Variants of a minibinder against a GIY-YIG nuclease family protein

Target, a GIY-YIG nuclease family protein: MKGIYVLIILVDKNIDVNVGALGKISFKKGLYAYVGSAQNNLEKRVKRHFKKHKRSFWHIDYLLLKTHVKIVKVFYKDAGKAEECRVAEELNRKGAPITGFGSSDCKCKSHLIRIKDYWFLKESMEEMNS

Starting binder: QYVTKDDLKDMRLDIQGLKAALEKARREARELGTPESIARFAPVEKNYNHRQGILKSNEAAFAEQEARAAATGQSQ

Predicted structure:
């Protein structure tokens, strides 16, 4: 299917990551939300995010390949770019964005946000059972 | 570090989106001419060029994987 998704990511200790052209970014221990979309196959895109042996392309690849980083939950929705941007904007308001992270047609600061919880996503998105 | 055909398809689609964003930013900078619109263009172009370079590296890696698999009778 095509759609948008949100990865809930646990960083289990403070780490520094070199994120392509963004350079070195320090990530505090905690929960993060990443908003993305898939125009080819959402299930395959999400499965790729779980792989630990891959060549980096997206900013999120550099973070997810780290040992102390894992995806703990996935939300998805059959929706397009406008909804992707709306979800990203809401997360930016509720959390601490990693400025400039992720490609963007959206006007928000980031598609990767440090969060305290994610219960509000259950109200508007489906949870992927994997 | 392996790259699949589906990975390349995804990367190419993402690059198509970045190219569209670049053309939009270029038009806005040209038509509006404001310092803000011009400032928006440069990072979009830099991001596009950077991501194109990474795509080319991944395409080369895939071609190399295919050649190596053919030489050993393995396919990925």
């Amino acid at each position: 299917m095509k759609g948008i998704y949100v990865l809930i990511i646990l960083v289990d200790k403070n780490i520094d990551v070199n994120v392509g052209a963004l350079g070195k970014i320090s990530f505090k221990k905690g929960l993060y939300a990443y908003v993305g979309s898939a125009q080819n196959n959402l299930e395959k895109r999400v499965k790729r995010h779980f792989k630990k042996h891959k060549r980096s392309f997206w900013h999120i690849d550099y973070l997810l390949l780290k040992t102390h980083v894992k995806i703990v939950k996935v939300f998805y929705k059959d929706a397009g770019k406008a909804e992707e941007c709306r979800v990203a904007e809401e997360l930016n308001r509720k959390g601490a964005p990693i400025t400039g992270f992720g490609s963007s047609d959206c006007k928000c600061k980031s598609h990767l946000i440090r969060i305290k919880d994610y219960w509000f996503l259950k109200e508007s998105m489906e949870e992927m059972n994997s | 570090q392996y790259v699949t055909k589906d990975d390349l398809k995804d990367m190419r689609l993402d690059i198509q989106g970045l190219k569209a964003a670049l053309e939009k930013a270029r038009r806005e900078a040209r038509e509006l001419g404001t310092p803000e619109s011009i400032a928006r263009f440069a990072p979009v172009e830099k991001n596009y060029n950077h991501r194109q370079g990474i795509l080319k590296s991944n395409e080369a890696a895939f071609a190399e994987q295919e050649a190596r698999a053919a030489a050993t009778g393995q396919s990925q």

Every structure and binding outcome described here comes from prediction, and none from measurement.

(1) The first design carries Arg51→Ala. In the starting binder, this helix 2 arginine rests against target Phe57 and hydrogen-bonds to its backbone. The swap leaves predicted affinity about unchanged, so the start remains the incumbent, the best design so far. Ala51 only grazes Phe57, which suggests that the arginine's contacts contribute little.

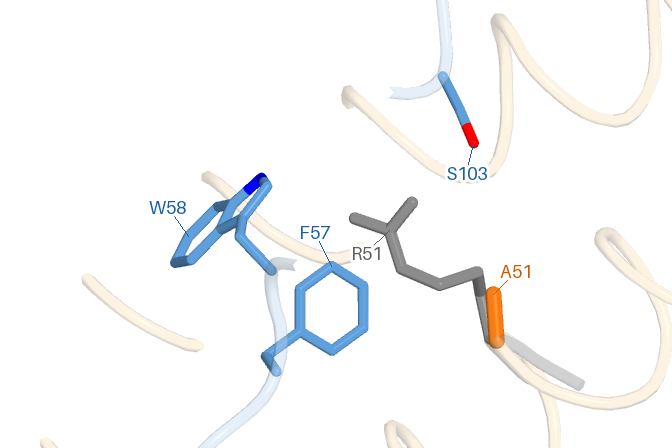
Arg51→Ala beside target Phe57, Trp58 and Ser103, with the old side chain gray, the new one orange and target residues blue. The close-ups each come from a single predicted structure, whose polar contacts are dashed; the text counts only contacts that most of the models share.

(2) Lys9→Gln replaces a helix 1 lysine that lies against target Asn40 and hydrogen-bonds to it. With this swap applied, binding should persist much as before, and the incumbent stays. Gln9 scarcely reaches Asn40, so that bond also appears dispensable.

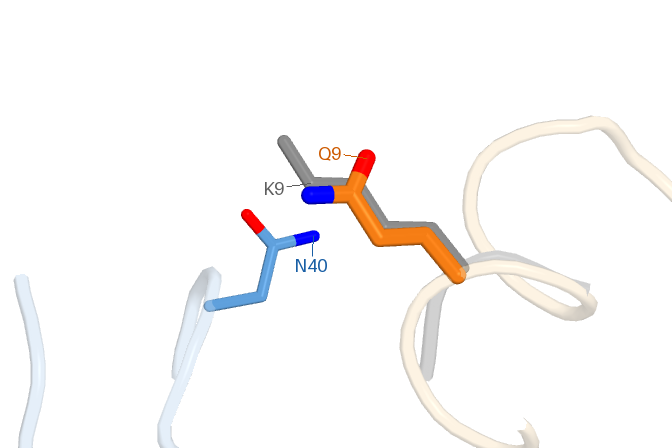
Lys9→Gln beside target Asn40.

(3) Gln1→Met and Tyr2→Gln alter the N-terminal loop, which brushes target Lys54 and Arg55, while Lys9→Leu removes the bond to target Asn40. Predicted binding is down, and the swaps are dropped. Met1 lies along target His53 to Arg55 and Leu9 still meets Asn40, but Gln2 has no stable partner, and binder Val3, Asp10 and Leu13 lose contacts. No single swap can be blamed.

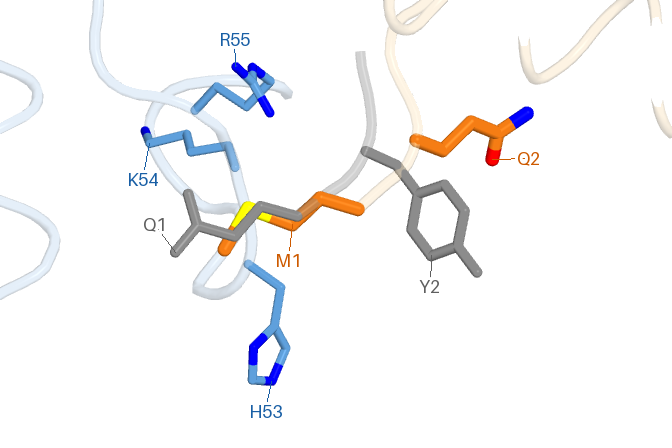
Gln1→Met and Tyr2→Gln beside target His53, Lys54 and Arg55.

(4) Arg51→Trp, Ile54→Thr and Leu55→Val change three helix 2 residues that touch target Phe57, the leucine only lightly. Together they keep predicted affinity about level and are not retained. All three replacements contact Phe57, and Trp51 extends to target His59 and Ser103. Binder Asp14 and Ile15 lose touch with Phe57, however, so gains and losses may cancel.

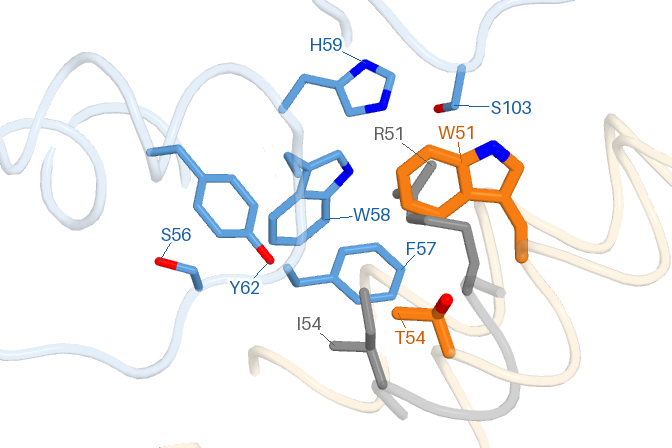
Arg51→Trp and Ile54→Thr with target Ser56, Phe57, Trp58, His59, Tyr62 and Ser103.

(5) Pro43→Phe and Asn47→Ser replace helix 2 residues with no consistent target contact. When both are applied, binding should strengthen, and this design becomes the incumbent. Phe43 settles against target Leu22, Gly100 and Ser104, and Ser47 hydrogen-bonds to Ser104. In binder helix 1, Leu18 and Ala21 now reach target Ser104 and Asp105, respectively, and Glu28 forms a salt bridge with target Lys107. The ring plausibly buries new surface, and removing proline may steady the helix, though neither swap is tested alone.

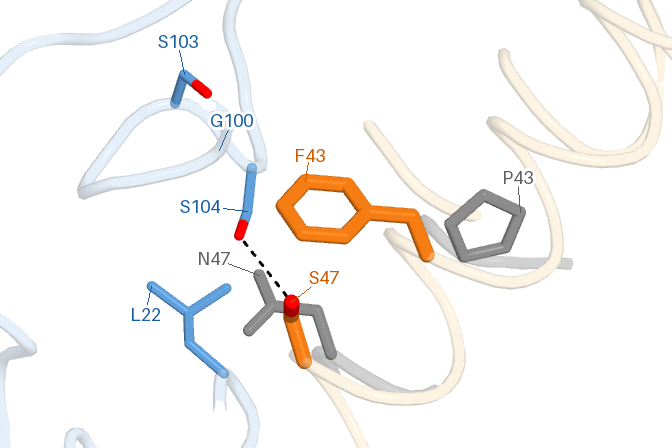
Pro43→Phe and Asn47→Ser with target Leu22, Gly100, Ser103 and Ser104.

(6) Arg51→Ala is repeated on the new incumbent, where the arginine leans on target Phe57. The prediction is again flat, and the arginine stays. Ala51 still touches the ring, so a short side chain seems sufficient here.

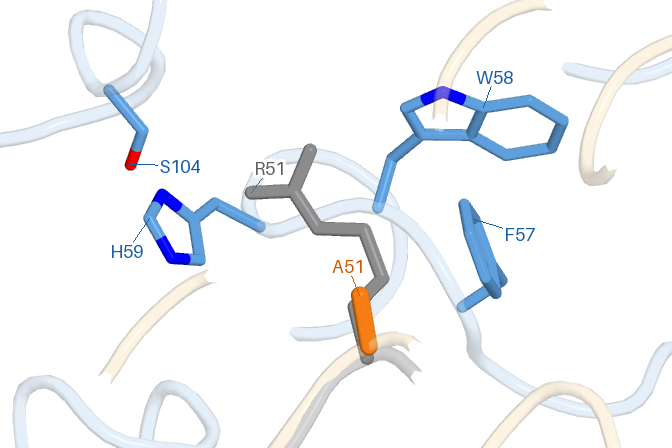
Arg51→Ala with target Phe57, Trp58, His59 and Ser104.

(7) This design combines Gln1→Trp, Lys9→Leu and Asp10→Glu. Gln1 skims target Lys54 and Arg55, Lys9 bonds to target Asn40, and Asp10, in helix 1, touches target Trp58 and forms a salt bridge with Arg45. The swaps leave modelled affinity about the same and are set aside. Trp1 meets target His53 and Lys54, and Leu9 meets Asn40. Glu10 stays against Arg45 and Trp58 while hydrogen-bonding to the target backbone from Gln39 to Asn41, suggesting that the site accommodates a longer acid.

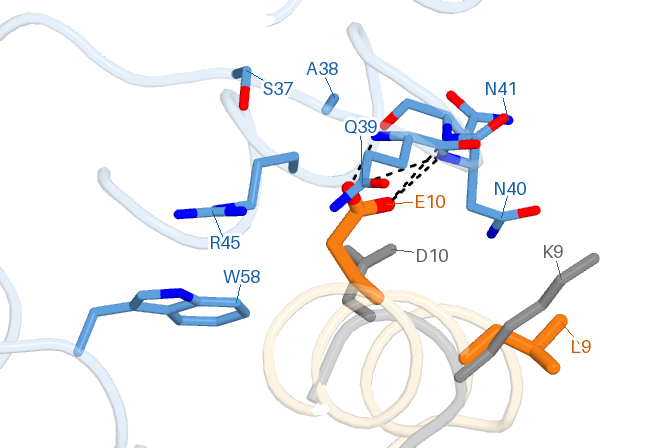
Asp10→Glu and Lys9→Leu with target Ser37 to Asn41, Arg45 and Trp58.

(8) Asp6→Leu removes a helix 1 carboxylate that pairs with target Lys44 and hydrogen-bonds to Asn40. Binding should hold roughly steady, and the incumbent is kept. Leu6 still lies against Lys44. The lost polar bonds may be worth little because water competes for the same groups.

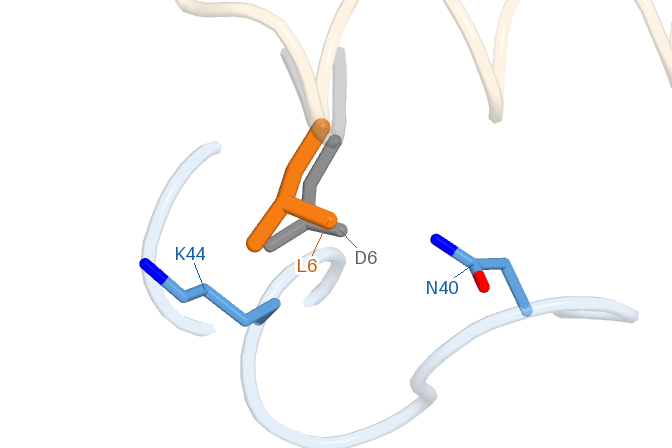
Asp6→Leu beside target Asn40 and Lys44.

(9) Met11→Trp and Leu18→Asn in helix 1 accompany Asn58→Asp in helix 2. The old residues contact target Phe57, Ser104 and Arg55, respectively. Predicted binding is sharply down, and the design is discarded. Trp11 spans target Arg48, Phe57 and Trp58, Asn18 hydrogen-bonds to Ser104, and Asp58 pairs with Arg55. Yet binder Asp6 and Asp10 lose their close fit to target Lys44 and Arg45. The bulky indole may displace helix 1, although its effect is not isolated.

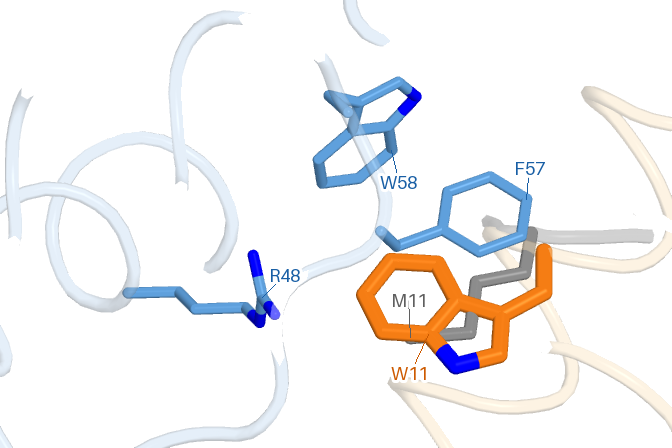
Met11→Trp with target Arg48, Phe57 and Trp58.

(10) Asp10→Leu removes the salt bridge to target Arg45, while Met11→Trp and Arg51→Ser replace two neighbours of target Phe57. The combination greatly lowers predicted affinity, and the incumbent stands. No reliable bound arrangement emerges, so new contacts cannot be assigned. Because position 51 tolerates alanine, lost charge at 10 and added bulk at 11 are the likelier causes.

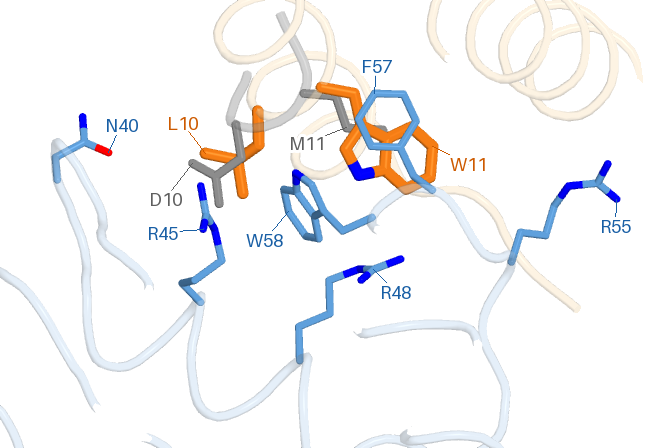
Met11→Trp and Asp10→Leu with target Asn40, Arg45, Arg48, Arg55, Phe57 and Trp58.

(11) Ile54→Arg changes a helix 2 residue that sits against target Phe57. With this single swap, binding should strengthen greatly, and the design becomes the incumbent. Arg54 keeps the Phe57 contact and hydrogen-bonds to the backbone of target Ser56. Binder Asn58 gains a bond to that backbone too, and binder His50 gains one to target Tyr62. Arginine probably suits the site because its aliphatic stem covers the ring while its tip donates hydrogen bonds, outweighing the like charge of nearby target Arg55.

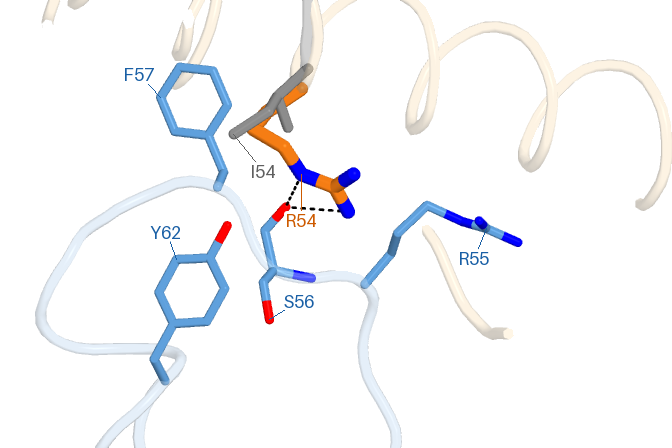
Ile54→Arg with target Arg55, Ser56, Phe57 and Tyr62.

(12) Asp10→Val, Asp14→Asn and Ser57→Tyr are made together. Asp10 pairs with target Arg45, Asp14, one helical turn along, touches target Phe57 and hydrogen-bonds to Trp58, and Ser57, in helix 2, bonds to target Arg55. Computed binding is far down, and none is kept. The binder cannot be placed with confidence. Removing two acids near a basic target helix is a plausible cause, consistent with design 10.

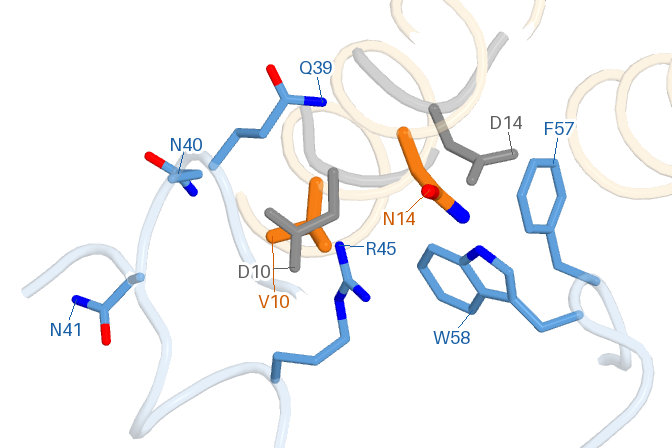
Asp10→Val and Asp14→Asn, laid onto the incumbent's pose, with target Gln39 to Asn41, Arg45, Phe57 and Trp58.

(13) Lys9→Glu and Gly17→Ile in helix 1 join Ser47→Asn, a return to the starting residue. Lys9 and Ser47 hydrogen-bond to target Asn40 and Ser104, respectively, while Gly17 has no regular partner. The swaps raise predicted affinity, and all three pass into the incumbent. Ile17 rests on target Gln39, Asn47 hydrogen-bonds to target His59, and Glu9 hardly meets Asn40. Since position 9 has seemed permissive, the gain more likely comes from 17 or 47.

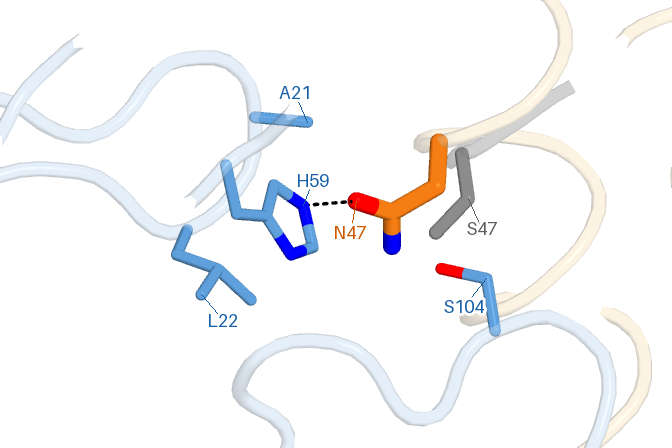
Ser47→Asn with target Ala21, Leu22, His59 and Ser104.

(14) The next swaps are Tyr2→Trp, Leu13→Tyr and Arg54→Trp. Tyr2 now contacts target His53 and Lys54, Leu13 in helix 1 contacts target Gln39 and Asn40, and Arg54 covers target Phe57 while bonding to Ser56. With these applied, binding should weaken greatly, so the incumbent remains. Trp2 keeps its partners, but Tyr13 keeps only Asn40. Trp54 still touches Ser56 and Phe57 but hydrogen-bonds to target Tyr62 instead. Losing the arginine's hold on the Ser56 backbone probably explains much of the drop.

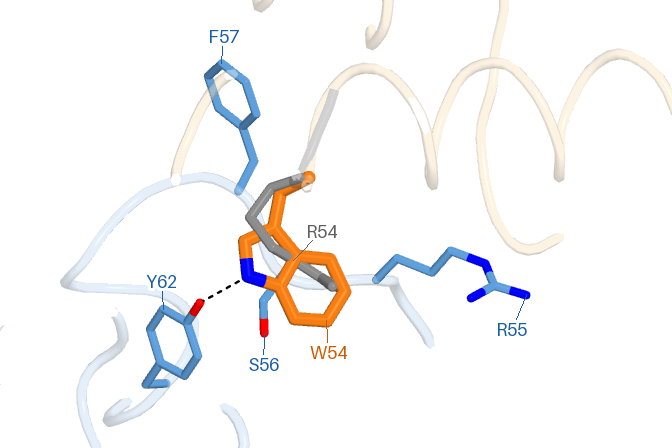
Arg54→Trp with target Arg55, Ser56, Phe57 and Tyr62.

(15) Gln1→Glu changes a residue with no lasting contact, Leu13→Thr one beside target Gln39 and Asn40, and Leu18→Tyr one beside target Ser104 and Asp105. Predicted binding is flat, and the swaps are not carried forward. Glu1 makes a backbone hydrogen bond with target His53, Thr13 bonds to Asn40, and Tyr18 bonds to target Trp58. These bonds may only repay the cost of taking polar groups out of water.

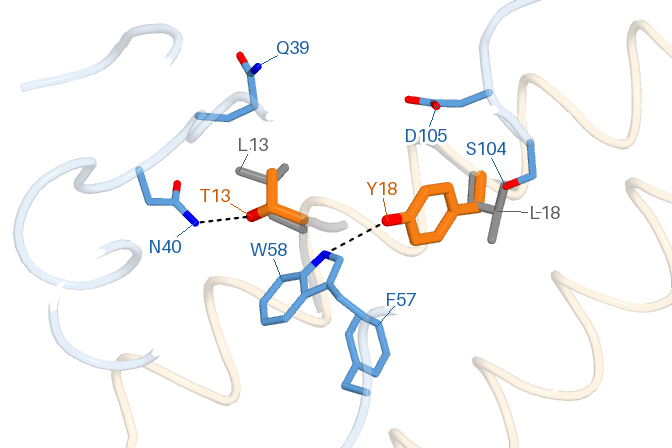
Leu18→Tyr and Leu13→Thr with target Gln39, Asn40, Phe57, Trp58, Ser104 and Asp105.

(16) Asp14→Ile and Arg54→Tyr replace residues that both touch target Phe57 and that hydrogen-bond to target Trp58 and Ser56, respectively. The pair lowers expected affinity by a wide margin and is dropped. Both replacements still touch Phe57, and Tyr54 bonds to target Tyr62, but the original hydrogen bonds are gone. Binder Arg40 also loses its bonds to the backbone of target Ser103 and Ser104. Covering Phe57 apparently cannot make up for the polar contacts around it.

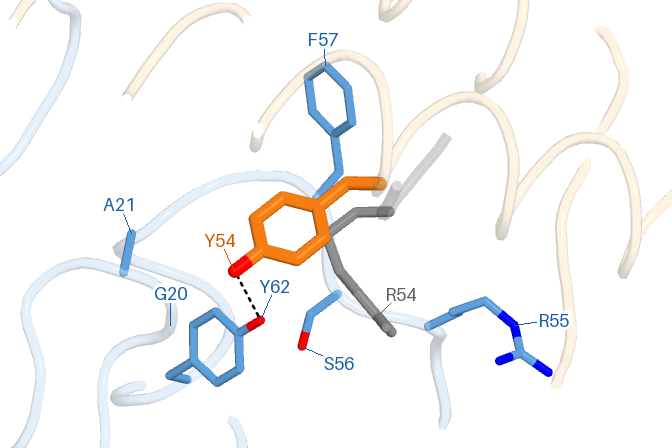
Arg54→Tyr with target Gly20, Ala21, Arg55, Ser56, Phe57 and Tyr62.

(17) Gln1→Trp, at the free N-terminus, is combined with His50→Leu and Ser57→Leu in helix 2. His50 lies over target Gly20 and Ala21 and hydrogen-bonds to Tyr62, while Ser57 bonds to target Arg55. Binding should weaken severely, and the incumbent is unchanged. Trp1 finds no partner, Leu50 keeps only the Gly20 and Ala21 contacts, Leu57 grazes Arg55, and binder Arg54 loses its bond to the target Ser56 side chain. Leucine may suit these polar surroundings poorly, but the contacts do not establish the cause.

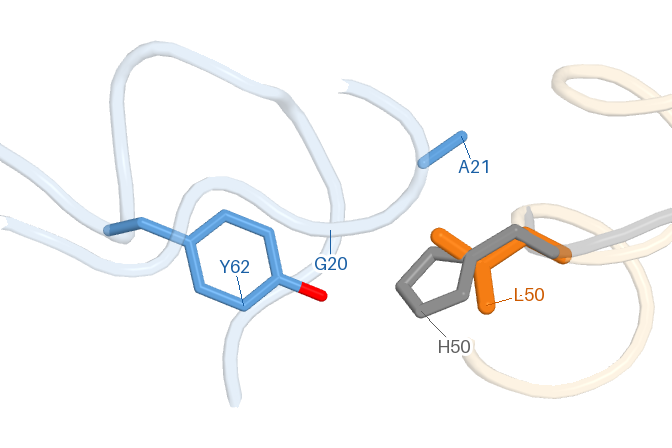
His50→Leu with target Gly20, Ala21 and Tyr62.

(18) Tyr2→Trp changes the loop residue beside target His53 and Lys54, and Asn58→Glu changes one that touches target Arg55 and bonds to the Ser56 backbone. The prediction is flat, and neither swap is kept. Trp2 extends to Arg55, and Glu58 forms a salt bridge with it. The hydrogen bonds lost at binder positions 50, 54 and 57 in design 17 disappear here too, so either the new contacts compensate or those bonds are not essential.

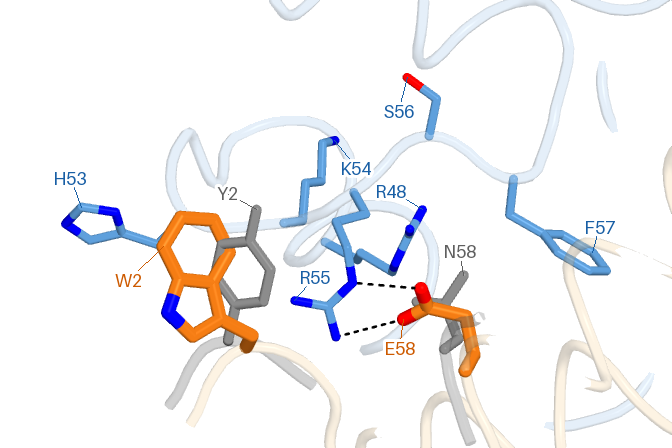
Tyr2→Trp and Asn58→Glu with target Arg48 and His53 to Phe57.

The best overall is design 13, which differs from the start by Lys9→Glu, Gly17→Ile, Pro43→Phe and Ile54→Arg. Its interface is modelled with confidence, and its predicted binding is far stronger than that of the start.

Final binder: QYVTKDDLEDMRLDIQILKAALEKARREARELGTPESIARFAFVEKNYNHRQGRLKSNEAAFAEQEARAAATGQSQ

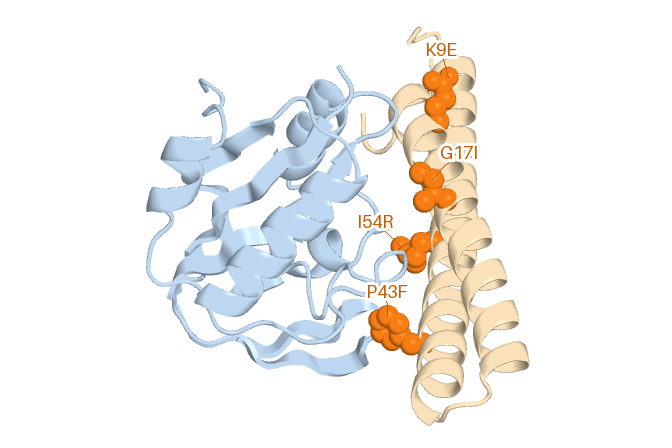
The whole final complex, with the target pale blue, the binder pale orange and side chains that differ from the start as orange spheres.

The predictions favor a binder that surrounds target Phe57 and Trp58 while satisfying the polar groups beside them. The clearest preference is for arginine at binder position 54, which covers Phe57 and bonds to the target Ser56 backbone. Combined swaps point to an acid at 10 facing target Arg45, methionine at 11 against both rings, and aspartate at 14 bonding to Trp58. They also favor a wider footprint, with binder Phe43 on target Leu22 and Gly100, Ile17 on target Gln39, and Asn47 bonding to target His59.

Binder positions 6, 9 and 51 tolerate substitution, and extra contacts at the N-terminus bring no evident predicted gain. The changes to avoid, each seen only alongside other swaps, are hydrophobic residues at 10, loss of the acid at 14, tryptophan at 11, aromatics in place of Arg54, and leucines replacing the polar His50 and Ser57.